# Reading a minibinder's interface with 4-carboxymuconolactone decarboxylase

The starting design is a 92-residue minibinder that rests its second and third helices against a largely helical surface of 4-carboxymuconolactone decarboxylase from Actinomycetes. All structures and outcomes here are model predictions, not experimental measurements.

Target sequence: MNDRLALGLARQAELAGPDDRRRDTYARVARIAPDLPRLAIEFAWGDIHRRPGLDAARRELVVLGALIALGGVHAQIESHLDSALNAGLSPGELVEAIMQALPYAGFPRVFAAMDLACDVFERRGVVPARPPDMKE

Starting binder: GPLSGGVTREEFDSLLALYREMRDQEPIDPADLAQFFLQVLRRLAAVRDPEVRAAANRLADLLERRVMPGEGVSEEEIDAAAADYFRRLRDQ

Co-folded model of the target and the binder:
């Protein structure tokens, strides 16, 4: 069936939700590279993200790890922090996922990702549970 | 001359034709709906008028929701949003 685009769009909409900034980016890019937003929807969301065998939340953790390690892709990290929350990950789990990248991506990239997580949490009105302080 | 906001008459006619082709299906084929969504997005950057941009985003939101499992967006809701969008785009 020729429904890869529709399936990808449904997956993106489910996890990313309405996002005027993403739409603006797609619109600007499509004027000079019309296939790029289509491929992002079809391939990344439709073909890869929808594969059986790993759920959406775990897939978002892998995506975040890759984006953090790549570095400098702040819009994509922020977007996928949103998708991870929409996939059912808690703010506390996202903090731990970012912390887990530290031995492999280094402090500068992890500090940048943590700063973006603060922005996302503030915008969404959520707070991670306070980490256990061994002092009560 | 060209429509204000940077969408040419040819682009307007092409988009309207695509919408009509999608609309002629019963039920609407999700693949054609997603194609129409991409074409609405493609033209969004040329739209400068905030009301036209808002109408485009409302239509895009309904199209995205229509393809989601379990979301109820009627064809009538899409038709109303599309009519509003095309009217504002033409008048821009």
């Amino acid at each position: 069936m020729n429904d890869r685009l529709a399936l990808g769009l449904a997956r993106q909409a489910e996890l990313a939700g309405p996002d005027d900034r993403r739409r603006d980016t797609y619109a600007r890019v499509a004027r000079i590279a019309p296939d790029l937003p289509r491929l992002a929807i079809e391939f990344a969301w439709g073909d890869i993200h929808r594969r059986p065998g790993l759920d959406a939340a775990r897939r978002e953790l892998v995506v975040l790890g890759a984006l953090i390690a790549l570095g400098g892709v702040h819009a994509q990290i922020e977007s996928h922090l949103d998708s991870a929350l929409n996939a059912g990950l808690s703010p506390g789990e996202l903090v731990e996922a970012i912390m887990q990248a530290l031995p492999y991506a280094g402090f500068p990239r992890v500090f940048a990702a943590m700063d973006l997580a603060c922005d996302v949490f503030e915008r969404r009105g959520v707070v991670p549970a306070r980490p256990p302080d061994m002092k009560e | 001359g060209p429509l204000s906001g940077g969408v040419t008459r040819e682009e307007f006619d092409s988009l309207l034709a695509l919408y009509r082709e999608m609309r002629d299906q019963e039920p609407i084929d999700p693949a054609d709906l997603a194609q129409f969504f991409l074409q609405v997005l493609r033209r969004l950057a040329a739209v400068r008028d905030p009301e036209v941009r808002a109408a485009a985003n409302r239509l895009a939101d309904l199209l995205e929701r229509r393809v989601m499992p379990g979301e109820g967006v009627s064809e009538e809701e899409i038709d109303a949003a599309a009519a509003d969008y095309f009217r504002r785009l033409r008048d821009q």

On the binder's helix 2, A34, F37 and L38 cover a patch formed by target L5, A6, L9 and R38. Further along, binder L41, R42, L44 and A45 meet the target between R23 and P34. From helix 3, binder A60 touches target R23, while binder D61 and E64 form salt bridges with it. Binder V67 lies against target L9 and A10, and binder M68 against target A13 and E14.

Each step makes one or two edits to the running best, the highest-ranked binder so far.

## Helix 3

What does V67S do at the end of helix 3? It underperforms the starting design in silico and is dropped. Valine covers target L9 and A10, whereas the serine variant cannot be placed reliably. A small, polar side chain is probably a poor partner for those nonpolar residues.

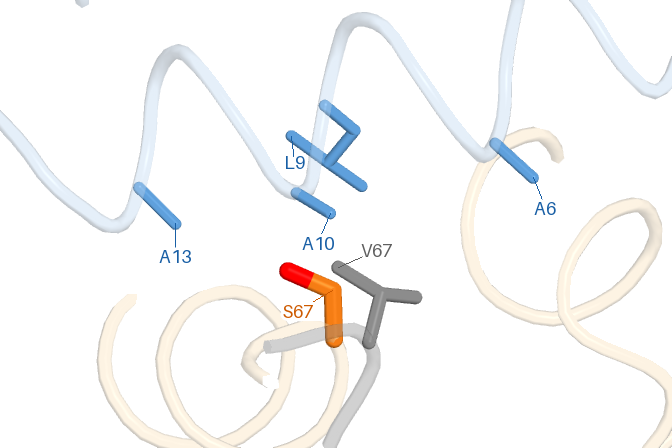
Binder V67S near target L9 and A10, with the old side chain gray, the new one orange and target residues blue. Only one of the repeated predictions is pictured each time, with dashes for its possible hydrogen bonds; only those that persist from model to model count as bonds in the text.

How does E64V fare, one turn earlier? This edit also underperforms in silico, so the start remains the running best. Glutamate forms a salt bridge with target R23, and with valine the binder's position becomes uncertain. Losing that charge pairing is a likely cause.

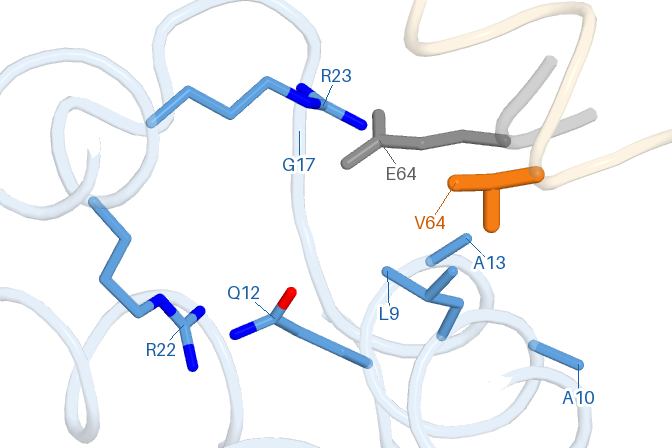
Binder E64V amid target L9, A13 and R23.

And A60L, another turn back? It outperforms the start in silico and becomes the running best. Both alanine and leucine touch target R23. Arginine has a hydrocarbon stem beneath its charged tip, and the larger leucine may cover that stem more fully.

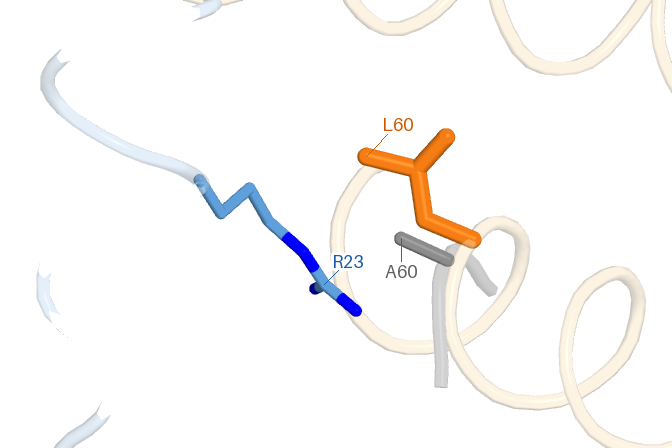
Binder A60L beside target R23.

What if the same position takes a charge, with L60E? The variant underperforms in silico by a wide margin, and leucine stays. Leucine's contact with target R23 gives way to a complex with no dependable arrangement. Although glutamate can pair with arginine, this position seems better suited to nonpolar contact, perhaps because binder D61 and E64 already supply negative charge nearby.

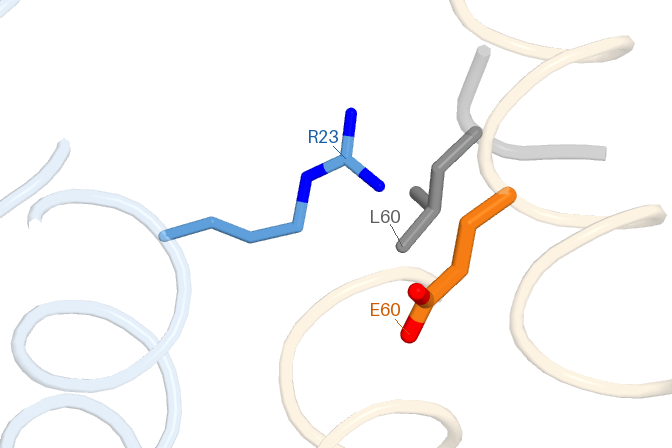
Binder L60E beside target R23, overlaid on the earlier design's pose.

## Helix 2 and its surroundings

How does helix 2 respond to P30W? In silico, it underperforms the running best severely. Proline only grazes target A6, and the tryptophan variant has no trustworthy placement. So light a contact explains little, though added bulk or altered backbone preferences could matter.

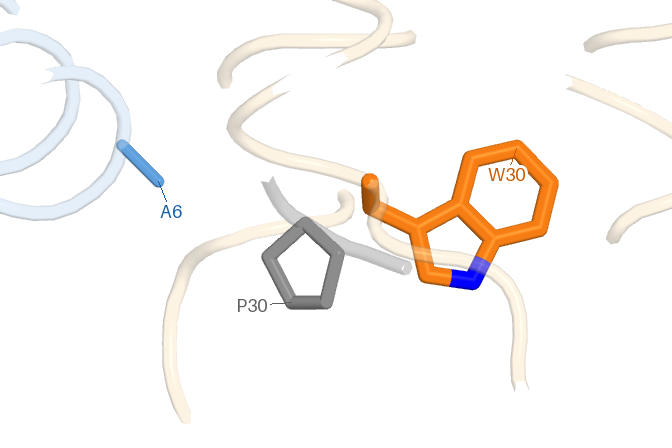
Binder P30W near target A6, superimposed on the earlier design's pose.

What comes of shortening a side chain with L38A? The design underperforms heavily in silico. The binder's leucine lies against target L5 and R38, and with alanine no clear docking emerges. A lone methyl group probably cannot fill the same space.

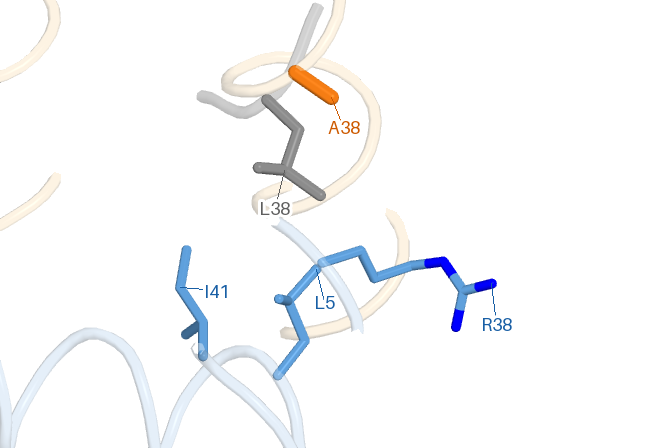
Binder L38A with target L5, R38 and I41, shown in the earlier design's pose.

What about L41V on helix 2 together with L60F on helix 3? The pair greatly underperforms in silico. In the running best, binder L41 touches target R23, Y26 and A27, and binder L60 also meets that arginine. The variant's contacts are unresolved. The fit around the arginine may be disturbed, but this step cannot assign the loss to either edit.

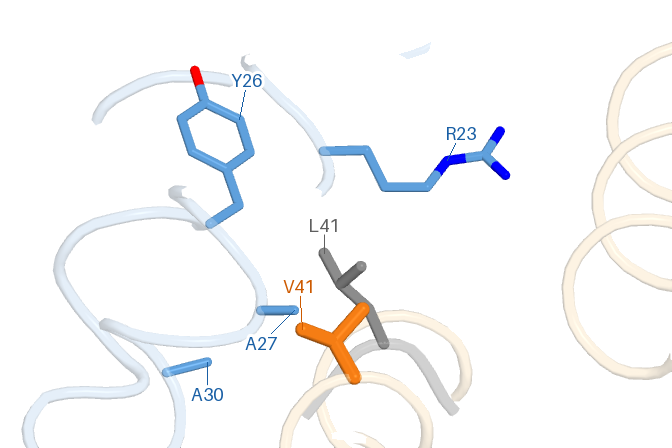
Binder L41V near target R23, Y26 and A27, laid over the earlier design's pose.

How do two new charges, L38E and the loop edit P69K, work out? They underperform sharply in silico. Binder L38 had rested on target L5 and R38, while binder P69 only brushed target E14. Each new charge is opposite to a nearby target charge, yet the variant finds no convincing position. Losing the leucine's nonpolar surface would fit the L38A result, although P69K may contribute.

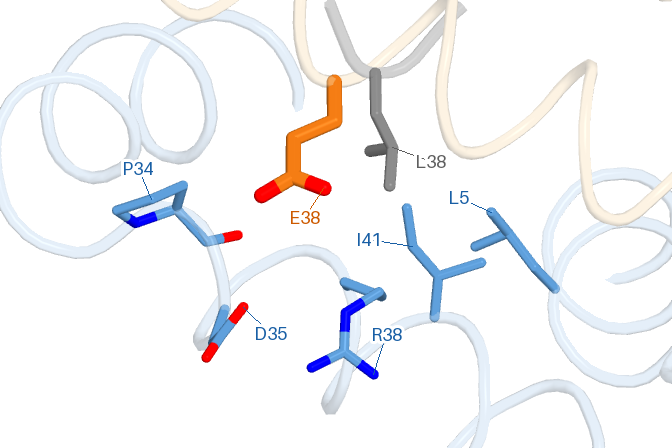
Binder L38E near target L5 and R38, mapped onto the earlier design's pose.

What happens with A34Q? It underperforms the running best in silico by a long way. Alanine sits against target L5 and A6, and glutamine leaves the docking in doubt. This spot plausibly has too little room for a longer, polar side chain.

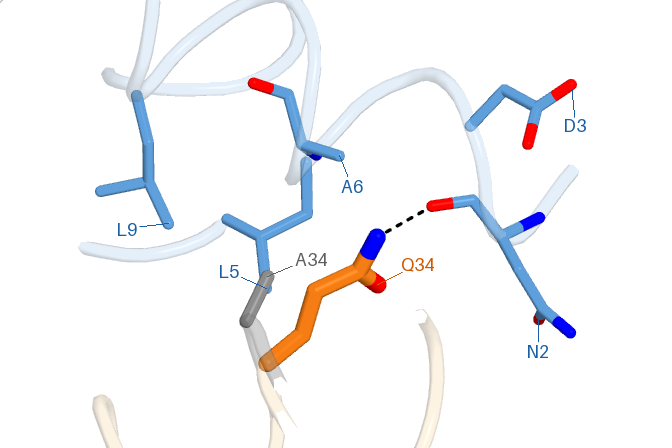
Binder A34Q among target L5, A6 and L9.

Where does F37S lead? The result underperforms markedly in silico. Phenylalanine leans on target L9, while the serine variant lacks a reliable fit. Removing the ring probably strips away useful hydrophobic contact.

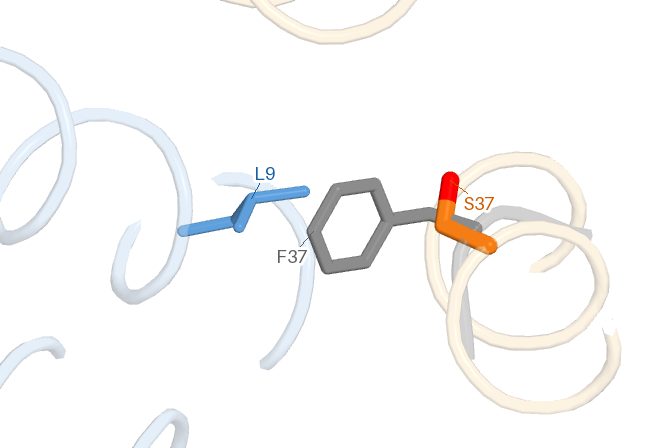
Binder F37S beside target L9, overlaid on the earlier design's pose.

What if two leucines become rings, with L41W and L60H? In silico, the combination underperforms drastically. Both leucines had met target R23, with binder L41 also reaching target Y26 and A27, and the new contacts cannot be established. Rigid rings may crowd this area, though their separate effects are unknown.

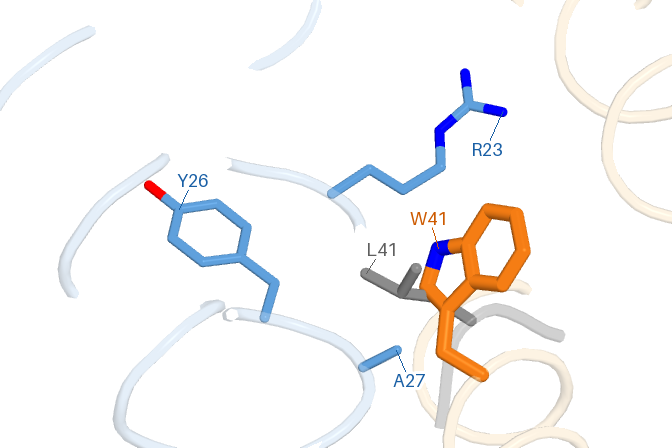
Binder L41W with target R23, Y26 and A27, set in the earlier design's pose.

How does P2A, in the opening loop, fare alongside E64S on helix 3? Together they underperform steeply in silico. Binder P2 has no consistent target contact, whereas binder E64 touches target A13 and pairs with target R23. The variant cannot be positioned with confidence. Given E64V, the missing glutamate is the likelier cause, but P2A is not tested alone.

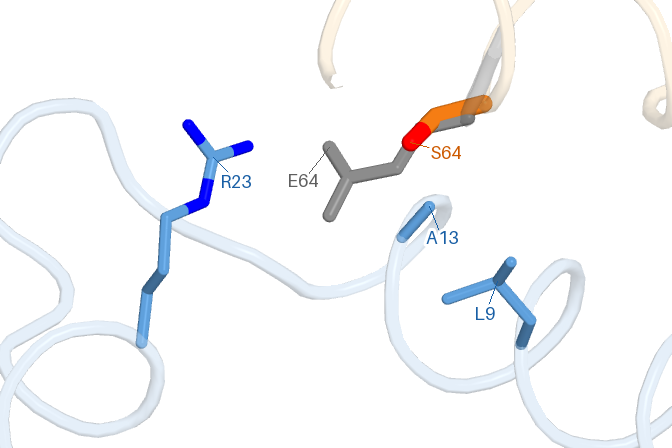
Binder E64S near target L9, A13 and R23, superimposed on the earlier design's pose.

What does adding a hydroxyl through F37Y do? It outperforms the running best in silico and is carried forward with A60L. Tyrosine rests against target L9 just as phenylalanine does, preserving the ring that serine lacked. That unchanged contact does not explain the gain.

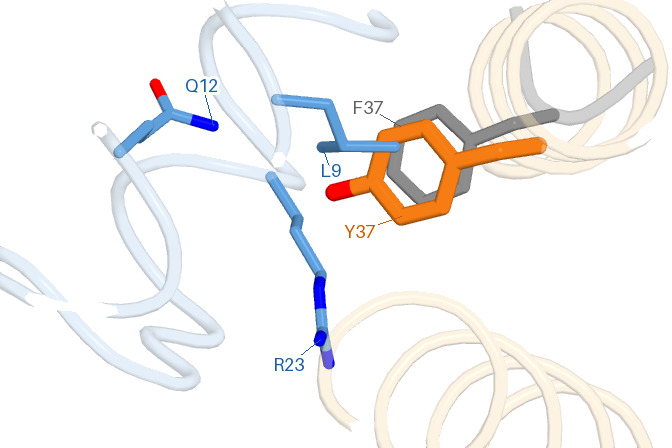
Binder F37Y with target L9, Q12 and R23.

What follows from combining A31M with Y37R? This variant underperforms the new running best severely in silico. Binder A31 had skimmed target M1, N2, D3 and A6, and binder Y37 had covered target L9. Afterward, no credible arrangement appears. Trading the ring for a charge could hurt, consistent with F37S, but so could methionine's bulk.

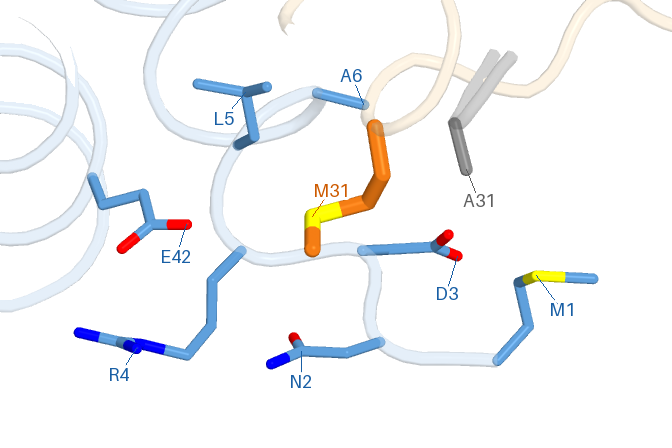
Binder A31M near target M1, N2, D3 and A6, shown in the earlier design's pose.

## Around the target's arginines

What if E64Q removes a charge on helix 3 while keeping the shape? It underperforms in silico, so glutamate stays. Glutamine still touches target A13, and it adds contact with target L9 plus hydrogen bonds to that residue's backbone and to target Q12. However, the salt bridge to target R23 is gone. Alongside the valine and serine variants, this suggests that the charge is worth more here than the added contacts.

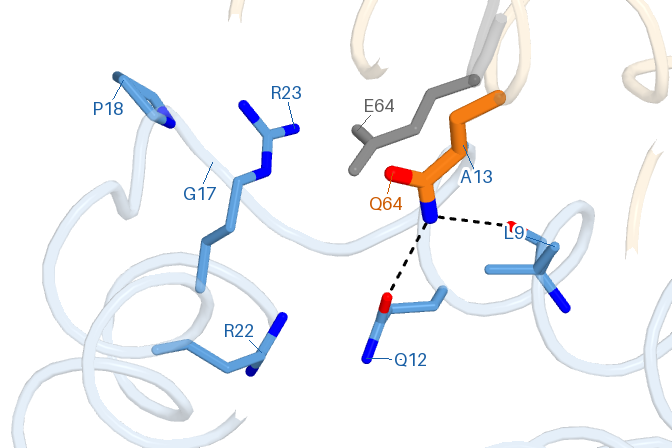
Binder E64Q among target L9, Q12, A13 and R23.

How do S4A in the opening loop and L33D on helix 2 turn out? They underperform in silico by a large margin. Binder S4 only glances off target R31, binder L33 has no steady target partner, and the variant's placement is unclear. The contacts offer little explanation, though aspartate tends to destabilize helices and might disturb the binder's own fold.

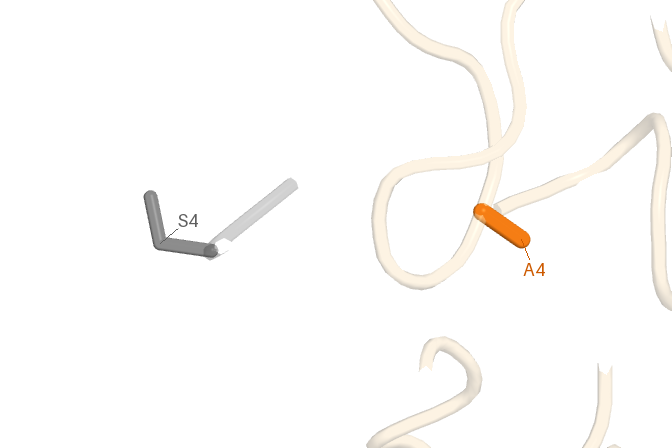
Binder S4A laid over the earlier design's pose, with no target residue near enough to draw.

What about Q35E with R43L, both on helix 2? The pair outperforms the running best in silico, and both edits are kept. Binder E35 retains glutamine's contact with target L5 and adds a salt bridge to target R38. Binder position 43 makes no lasting target contact before or after. The bridge is a plausible source of the gain, but neither edit is tested alone.

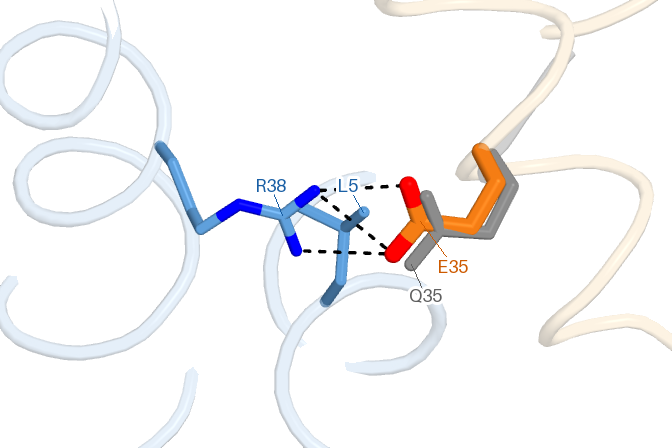
Binder Q35E beside target L5 and R38.

What happens when L41V is paired with its neighbor R42W? In silico, the design outperforms the running best, and both edits carry forward. Valine keeps leucine's contact with target R23 but loses target Y26. Tryptophan keeps arginine's contact with target A30 but loses target P34. These contacts do not account for the improvement, and the credit cannot be divided. The contrast with L41V plus L60F shows why a paired result is no verdict on either edit.

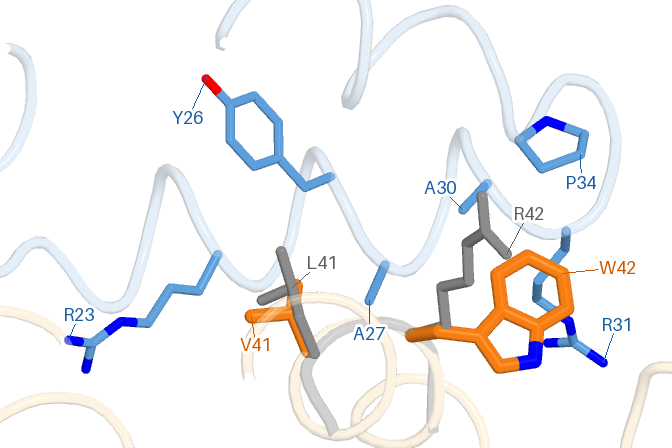
Binder R42W and L41V with target R23, Y26, A30 and P34.

## The whole interface

The overall best design carries Q35E, F37Y, L41V, R42W, R43L and A60L, and it far outperforms the start in silico.

Final binder: GPLSGGVTREEFDSLLALYREMRDQEPIDPADLAEFYLQVVWLLAAVRDPEVRAAANRLLDLLERRVMPGEGVSEEEIDAAAADYFRRLRDQ

Its interface is predicted with confidence and extends beyond the edited positions. Binder L3 makes a backbone hydrogen bond with target R31, binder R53 forms a salt bridge with target D24, and binder N57 hydrogen-bonds to target R23. Binder D61 still pairs with that arginine, although it also lies near the like charge of target D20.

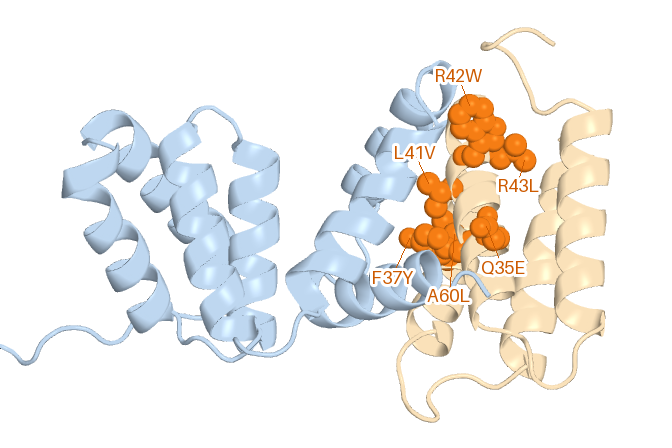
The final complex, with the target pale blue, the binder pale orange and side chains that differ from the start as orange spheres.

## What this target wants from a binder

The predictions favor close nonpolar cover over target L5, A6, L9 and A10. On the binder, that means a small alanine at 34, an aromatic ring at 37 (preferably tyrosine), leucine at 38 and valine at 67. Beside this patch, binder E35 can pair with target R38, though its benefit is seen only together with R43L.

Around target R23, the predictions favor both charge and nonpolar contact, each in its place. Binder D61 and E64 supply the salt bridges, while binder L60 and an aliphatic residue at 41 lie against the arginine. The top-ranked design uses binder V41 together with W42.

On the binder, the predictions argue against neutralizing E64, putting glutamate at 60, shrinking L38, or placing serine at 37 or 67, glutamine at 34 or tryptophan at 30. Paired edits also cast doubt, less directly, on rings at binder position 60 and on charges at 33, 37 or 38. A nearby opposite charge on the target is not reason enough to give up a well-placed leucine.